# Mutating a nanobody against a PqqD family protein

The target is a PqqD family protein from Acidobacteriota, possibly one domain of it: MANDKAHLRTVANEDGAAILDTQQGTISTLNTTGGYVWQALEQGESEEAIVASLVEETGAPREVVAHDVSDFLASLKEHKLLSR

The starting nanobody, numbered sequentially rather than by an antibody scheme: QVQLVESGGGLVQAGGSLRLACIASGRTFSDQSMAWFRQAPGKEREFVAAIRRRGDREYYGESVKGRFTISRDNAKNTVYLQMNRLKPEDTAVYFCAADRGDFGFSIFPNDFQFWGQGTQVTVSS

Predicted starting complex, target first:
Amino acid sequence: MANDKAHLRTVANEDGAAILDTQQGTISTLNTTGGYVWQALEQGESEEAIVASLVEETGAPREVVAHDVSDFLASLKEHKLLSR
Amino acid sequence: QVQLVESGGGLVQAGGSLRLACIASGRTFSDQSMAWFRQAPGKEREFVAAIRRRGDREYYGESVKGRFTISRDNAKNTVYLQMNRLKPEDTAVYFCAADRGDFGFSIFPNDFQFWGQGTQVTVSS
């Protein structure tokens, strides 16, 4: 778990993100929303803050955005892109 | 390539109902999230409704929640928008959109790579 962030390399733009895992040699490609969330996580934003930002930017219902963000974070953990 | 074709638009009186359909041609409809957006003259495109690729989660813009229902029939490569209790404010061109199934979830317009030509809905008082 230590140094997980150190072996990840991110390239991001307004269309999404690509994350290179230099230890596994794998690339994860994220869409626009995935890239948005990933960049906010890299900046240290909380899950609650990310949800609030997406609701503000999109006008989507908060409870739906909260579920989508939670599901996405769980998926990032499954792909070893987030510790715990 | 995926092509999306909307149908079912038209003129309807306030309080009435209309059902839009969007037929997707392409290989992987069941792998795509689908959405409806709308655009009234002089306004930016507004999110209306979306449905996840498995049909297990739907969400709606606040202005249409409780009145509109999105659904999908993967066997027919079709997404529907049932619009009830229509108001003059619902007047707009309605666009069907699909994502590519990329990692993430689809909520911004840029998450949707494929768009239909639109179908006009006009609600008269």
């Amino acid at each position: 778990m230590a140094n997980d962030k150190a072996h990840l390399r991110t390239v991001a733009n307004e269309d999404g993100a690509a994350i290179l895992d230099t230890q596994q040699g794998t690339i994860s490609t994220l869409n626009t929303t995935g890239g948005y969330v990933w960049q906010a996580l890299e900046q240290g934003e909380s899950e609650e803050a990310i949800v609030a930002s997406l609701v503000e930017e999109t006008g989507a219902p908060r409870e739906v955005v909260a579920h989508d963000v939670s599901d996405f974070l769980a998926s990032l953990k499954e792909h070893k892109l987030l510790s715990r | 390539q995926v092509q999306l074709v909307e149908s079912g638009g038209g003129l309807v009186q306030a309080g009435g109902s209309l059902r839009l359909a969007c037929i997707a041609s392409g290989r992987t409809f069941s792998d795509q999230s689908m959405a409806w957006f709308r655009q009234a003259p002089g306004k930016e495109r507004e999110f209306v409704a979306a449905i996840r690729r498995r049909g297990d989660r739907e969400y709606y813009g606040e202005s249409v929640k409780g009145r509109f229902t999105i659904s999908r029939d993967n066997a027919k490569n079709t997404v529907y928008l049932q619009m009830n209790r229509l108001k003059p404010e619902d007047t707009a061109v309605y666009f069907c959109a699909a994502d590519r199934g990329d990692f993430g979830f689809s909520i911004f317009p840029n998450d949707f790579q494929f768009w239909g030509q639109g179908t006009q809905v006009t609600v008269s008082s």

All structures here are predicted, and every effect on binding is a computed judgement of the interface, not a measurement.

## G104R

We begin in the binder's CDR3 with G104R, which is expected to be a weaker binder than the starting design. Gly104 only grazes the target's Asn31, Gly34 and Phe72, and with arginine the complex has no reliable placement. There is probably little room here for a long, charged side chain.

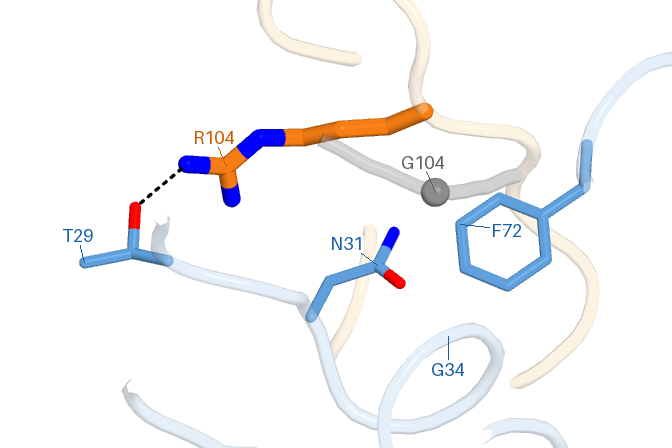
G104R near target Asn31, Gly34 and Phe72, with the old side chain gray, the new one orange and target residues blue. Dashes in these pictures mark polar contacts in a single prediction; the text counts only contacts that most of the models share.

## R57H, Y59F, F103L and D111S

Combine R57H and Y59F in CDR2 with F103L and D111S in CDR3, and the modelled interaction gets weaker. In the parent sequence, our best design so far, Arg57 forms salt bridges with target Asp68 and Asp71, and Tyr59 touches target Val64. Phe103 lies against target Leu30, Phe72 and their neighbours, while Asp111 hydrogen-bonds to target Thr32 and Thr33. The variant's position is uncertain, and we cannot single out a cause.

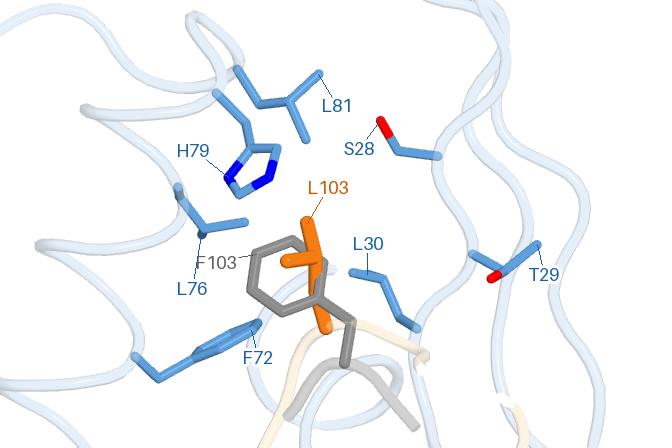
F103L with target Leu30, Phe72, Leu76 and His79.

## N110S

N110S, in CDR3, ranks about level with the parent sequence. Asparagine rests against the target's Thr32, whereas serine hydrogen-bonds to it. Either small polar residue seems acceptable, and we keep the parent.

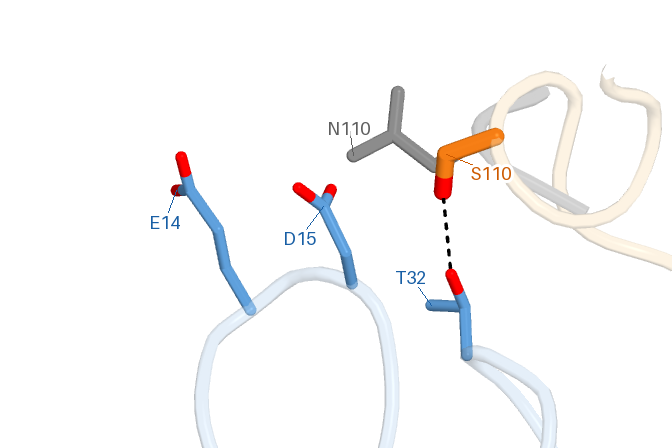
N110S beside target Glu14, Asp15 and Thr32.

## I107Y

With I107Y, also in CDR3, the modelled interface improves. Isoleucine contacts the target's Thr33, Thr58 and Ala60. Tyrosine keeps these, reaches Val65 and hydrogen-bonds to Asp68, so a long ring with a polar tip appears to suit this mixed surface. Nearby, binder Ser106 gains a hydrogen bond to target Asn31 as binder Phe103 loses one. This variant becomes the parent sequence.

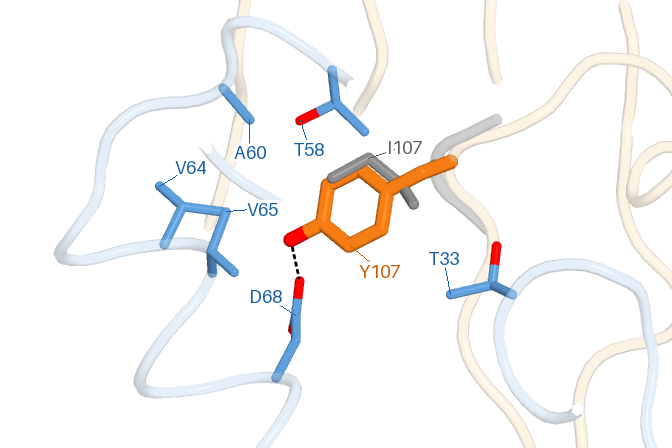
I107Y among target Thr33, Thr58, Ala60, Val65 and Asp68.

## G101A, D102E, F108L and N110S

The CDR3 variant G101A, D102E, F108L and N110S is expected to be a much stronger binder. Positions 101 and 102 had no lasting contacts. Now Ala101 sits against target Leu30 and Asn31, and Glu102 pairs its backbone with that of target Thr29. Leu108 keeps only target Thr58 from phenylalanine's broader footprint, and position 110 trades a hydrogen bond with target Asp15 for one with Thr32.

Binder Asp99 also gains a hydrogen bond to target Asn31, while Ser106 loses its own. Closer pairing with the target's strand may explain the gain, though no mutation can take sole credit. We carry them all forward.

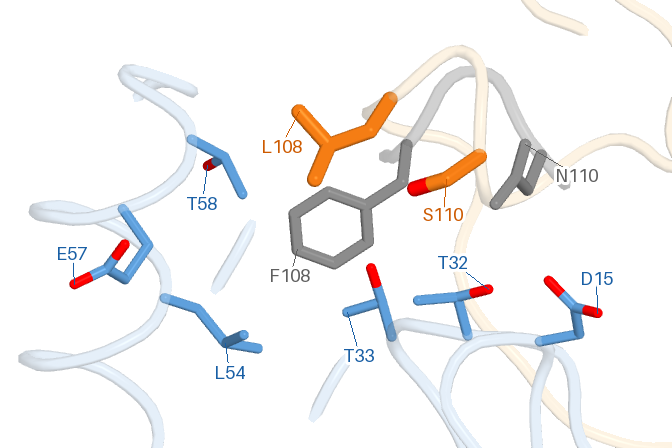
F108L and N110S with target Asp15, Thr32, Leu54 and Thr58.

## D56G, F103L and Q113D

Next come D56G in CDR2 and F103L and Q113D in CDR3, and the variant ranks lower. Leu103 preserves the backbone bonds to target Thr29 and Asn31 but loses Ser28, Phe72, Leu76 and Leu81. Position 56 has no stable contact either way, and position 113 gives up a faint one with target Asn31. The reduced packing could matter, but so could the shifted charges.

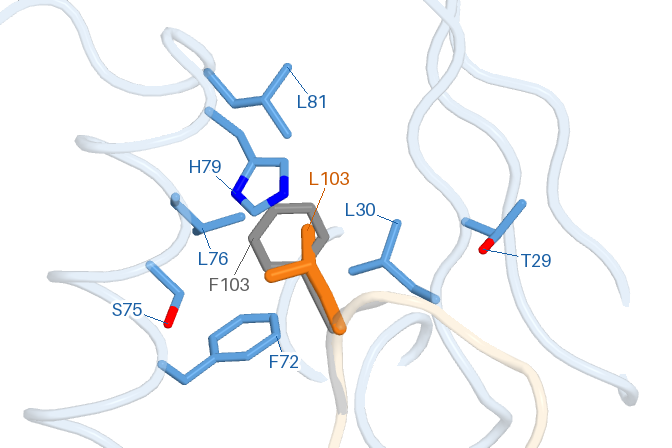
F103L facing target Leu30, Phe72, Ser75 and His79.

## R100H, E102H, F103T and Y107M

The modelled interface deteriorates sharply with R100H, E102H, F103T and Y107M, all in CDR3. No dependable arrangement emerges. Arg100 only brushed target Thr29, but Glu102 bonded to it, Phe103 covered a largely hydrophobic patch and Tyr107 bonded to target Asp68. Threonine offers less nonpolar surface and methionine lacks a hydroxyl, so several losses may add up.

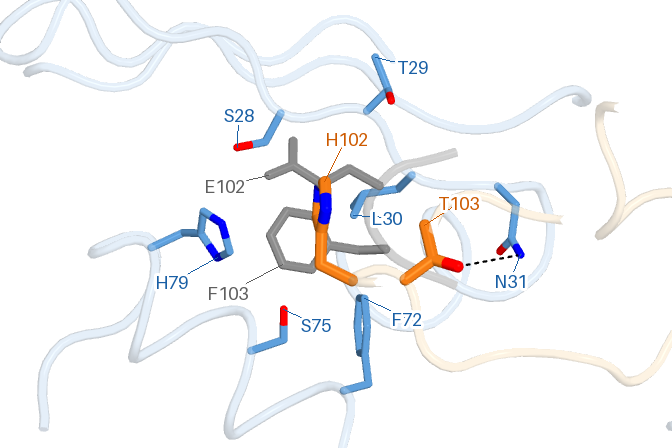
F103T and E102H near target Thr29, Leu30, Phe72 and His79.

## A101K, F105Y, S110T and Q113L

Another CDR3 variant, A101K, F105Y, S110T and Q113L, is far less likely to bind, by the model. Its placement is unresolved. In the parent sequence, Phe105 nestles among target Val37, Leu54, Val69 and Phe72, where a hydroxyl may be unwelcome. Lysine might also crowd Ala101's spot against target Leu30. We cannot separate these effects from the changes beside target Thr32 and Asn31, at binder positions 110 and 113.

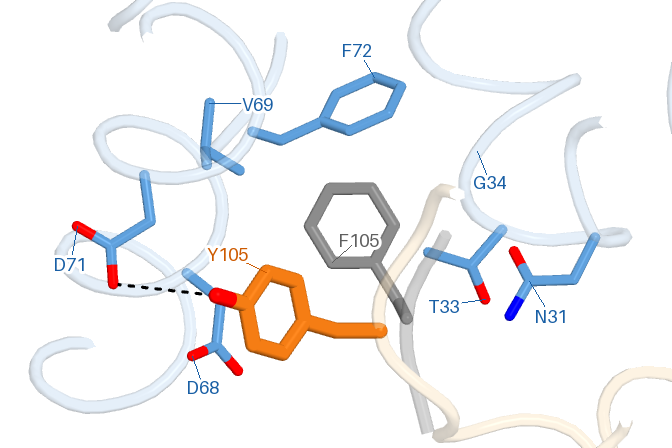
F105Y surrounded by target Thr33, Gly34, Val69 and Phe72.

## R54S

R54S, in CDR2, leaves the modelled interaction essentially unchanged. Neither arginine nor serine holds a contact with the target, which fits that indifference. The parent sequence stays.

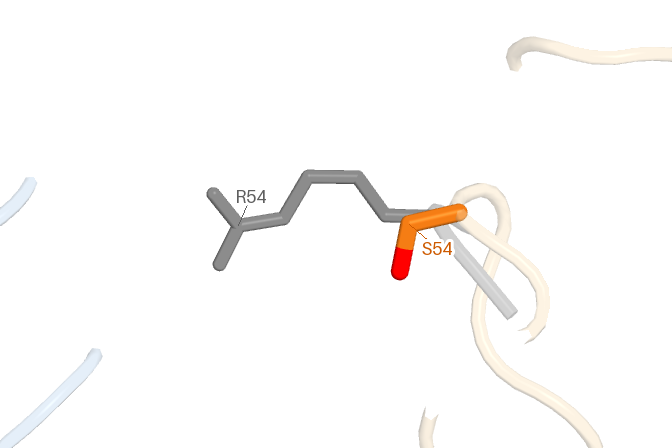
R54S, with no target residue close enough to draw.

## Y59F, F103V, L108F and D111Q

Pairing Y59F in CDR2 with F103V, L108F and D111Q in CDR3 gives a variant that ranks far lower. It finds no convincing position on the target. The parent's Tyr59 and Leu108 touch target Val64 and Thr58, respectively. Likelier culprits are valine, which may be too short for Phe103's patch, and glutamine, which may fail to reproduce Asp111's hydrogen bonds to target Thr33.

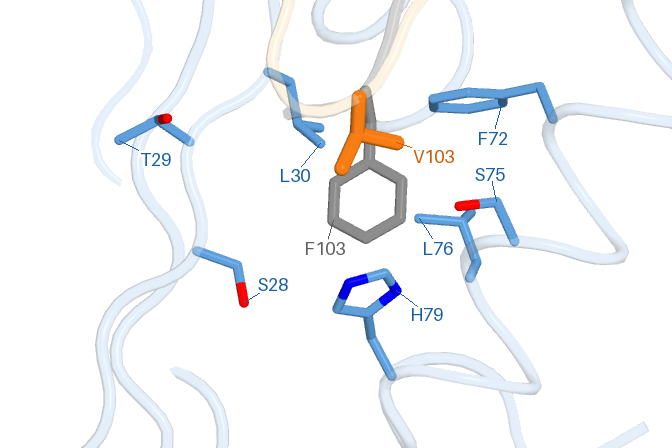
F103V opposite target Leu30, Phe72, Leu76 and His79.

## R57G, E102D, F105W and S110E

With R57G in CDR2 and E102D, F105W and S110E in CDR3, the modelled interaction gets much weaker. Trp105 and Glu110 keep their predecessors' partners, and Asp102 even adds hydrogen bonds to target Thr29. But Gly57 loses the salt bridges to target Asp68 and Asp71, while binder Tyr107 and Leu108 shed packing contacts. The missing charge is a plausible cause, and the bulky tryptophan may also displace the loop.

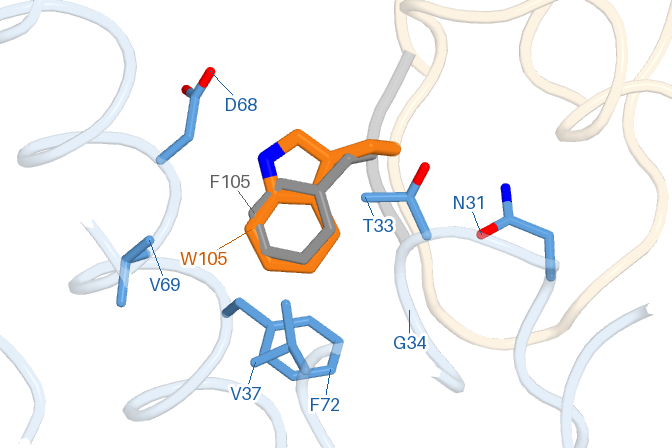
F105W among target Gly34, Val37, Val69 and Phe72.

## D111F

D111F, alone in CDR3, is expected to be a far weaker binder. Aspartate hydrogen-bonds to both the backbone and side chain of target Thr33, near the start of a helix, where exposed amide groups welcome a carboxylate. Phenylalanine cannot supply those bonds, and the complex has no well-defined arrangement. This points to Asp111 as an anchor.

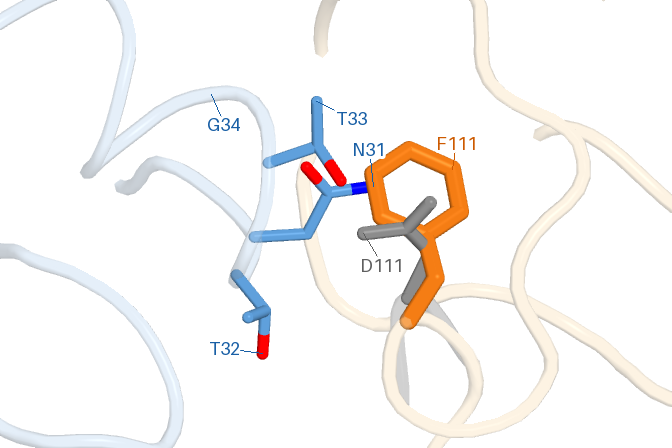
D111F laid onto the parent's pose, beside target Asn31, Thr32 and Thr33.

## R100K, Y107H, S110N and D111W

The CDR3 variant R100K, Y107H, S110N and D111W ranks much lower, and its placement is again uncertain. Tryptophan removes the carboxylate facing target Thr33, which could be enough, given D111F. Histidine may also fall short of Tyr107's reach to target Asp68. The changes at 100 and 110, beside target Thr29 and Thr32, are chemically milder.

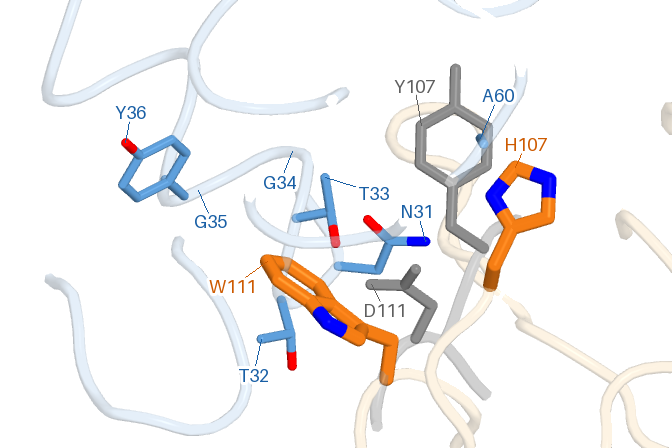
Y107H and D111W laid onto the parent's pose, with target Asn31, Thr33, Tyr36 and Ala60.

## R54S, A101I and F103L

Take R54S in CDR2 with A101I and F103L in CDR3, and the modelled interface deteriorates. Ser54 stays clear of the target, and Ile101 keeps alanine's partners, target Leu30 and Asn31. However, Leu103 covers less than phenylalanine did, and both Glu102 and Leu103 lose their backbone bonds to the target. Perhaps the branched isoleucine pushes the loop off the strand.

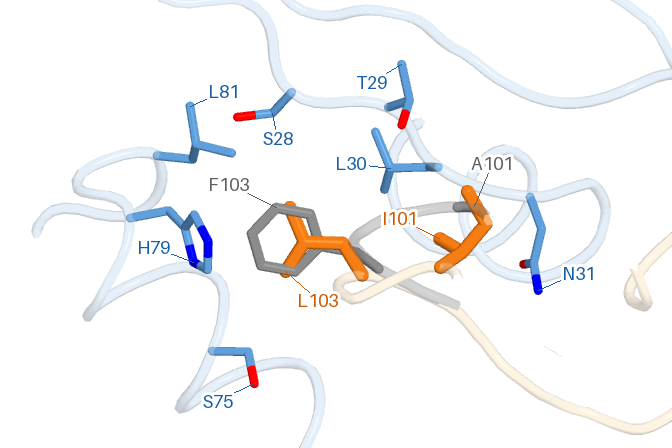
F103L and A101I near target Thr29, Leu30, Asn31 and His79.

## R53H, Y59M and D111E

R53H and Y59M in CDR2, together with D111E in CDR3, make binding much less likely, by the model. Position 53 remains out of contact, and Met59 leaves target Val64, merely grazing Asp68. Glu111 still hydrogen-bonds to the side chain of target Thr33 but loses its backbone, and packing thins elsewhere along CDR3. This suggests that length matters at 111 as well as charge, although the mutation is not isolated.

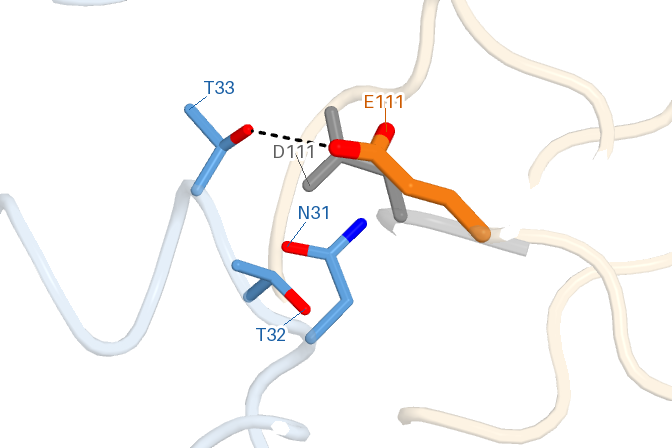
D111E next to target Asn31, Thr32 and Thr33.

## F103L, S106V and F112Y

With F103L, S106V and F112Y in CDR3, the modelled interaction gets stronger. Leu103 keeps the backbone bonds to target Thr29 and Asn31 and covers a smaller patch of Leu30, Phe72 and His79. Positions 106 and 112 make no persistent target contact before or after, and binder Arg57 loses its salt bridge to target Asp71.

The contacts do not explain the gain. F103L also appeared in lower-ranking variants, so its companions may help by shaping the loop. This is our new parent sequence.

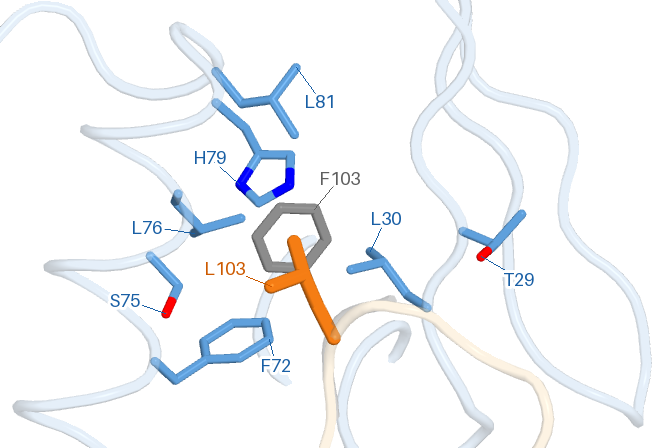
F103L against target Thr29, Leu30, Phe72 and His79.

## L108V

L108V, in CDR3, is expected to be a much weaker binder. Leucine rests on target Thr58, while the shorter valine only skims Thr33. Binder Asp111 gains contacts, but binder Arg57 loses target His67 and Asp68. A small trim apparently changes how the whole nanobody sits.

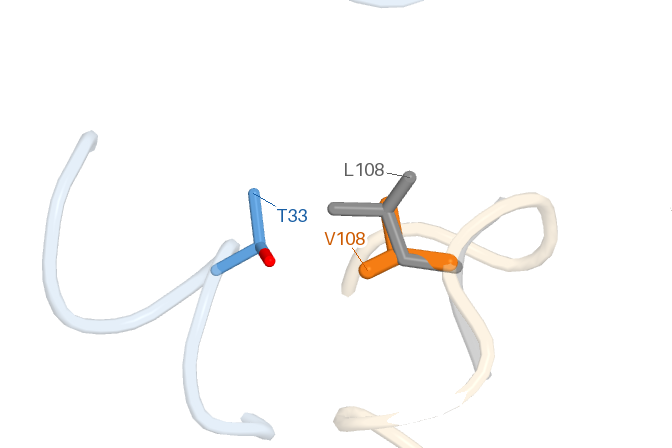
L108V near target Thr33, with the old binder laid onto the new pose.

## R54K, D99E, A101I and Y107G

The variant with R54K in CDR2 and D99E, A101I and Y107G in CDR3 ranks far lower. Lys54 makes no contact, Glu99 retains target Asn31, and Ile101 adds target Thr29. Gly107 bonds to target Asp68 through its backbone but forfeits all of tyrosine's packing, and binder Arg57 and Tyr59 lose contacts too. The missing ring is the likeliest explanation.

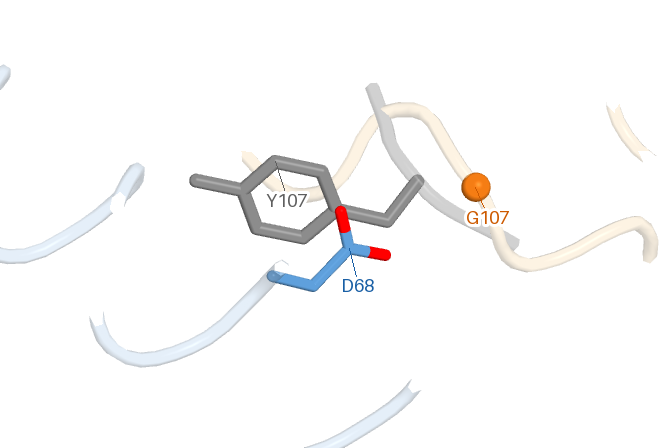
Y107G near target Asp68, with the old binder laid onto the new pose.

## R57S, G104Q and Q113S

With R57S in CDR2 and G104Q and Q113S in CDR3, the modelled interface deteriorates markedly. Ser57 gives up target His67 and the salt bridge to Asp68. Gln104 presses against target Asn31, the neighbouring binder Leu103 shifts, and Ser113 loses only faint contacts. Both the lost charge and crowding at 104 would fit the earlier variants.

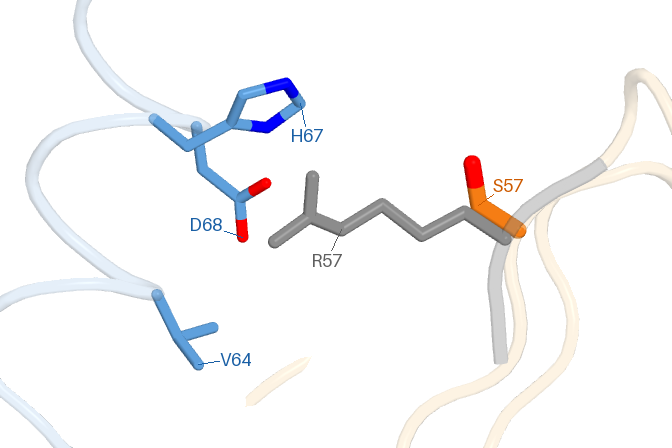
R57S opposite target Val64, His67 and Asp68.

## What this target wants from a binder

The best design carries G101A, D102E, F103L, S106V, I107Y, F108L, N110S and F112Y. It ranks far above the start, and its interface is predicted with confidence.

Its sequence is: QVQLVESGGGLVQAGGSLRLACIASGRTFSDQSMAWFRQAPGKEREFVAAIRRRGDREYYGESVKGRFTISRDNAKNTVYLQMNRLKPEDTAVYFCAADRAELGFVYLPSDYQFWGQGTQVTVSS

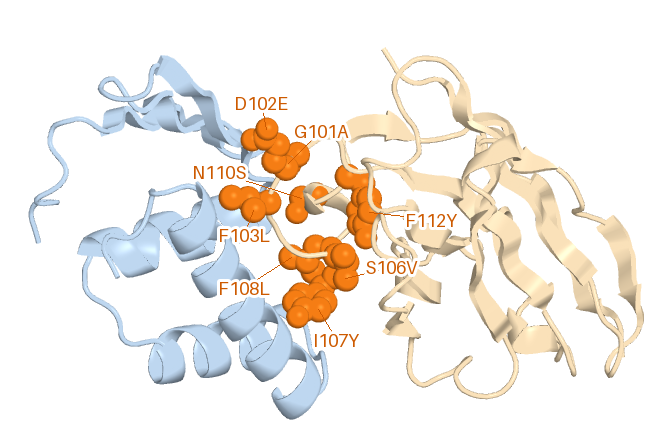
The final complex, with the target pale blue, the binder pale orange and side chains that differ from the start as orange spheres.

The predictions favor a CDR3 whose backbone at 102 and 103 pairs with the target around Thr29 and Asn31, flanked by a small Ala101 and by Gly104. They favor leucine or phenylalanine at 103 and phenylalanine at 105 for the target's hydrophobic surfaces, tyrosine at 107 to reach target Asp68, and leucine at 108 against target Thr58.

On the polar side, they favor Asp111 at target Thr33, Asp99 at Asn31, a small residue such as Ser110 at Thr32, and Arg57 and Tyr59 facing the helix that carries Asp68.

By the model, the clearest things to avoid are arginine at 104, an aromatic ring at 111 and valine at 108. Removing Arg57's charge or Tyr107's ring also looks costly, though that evidence comes only from combined mutations.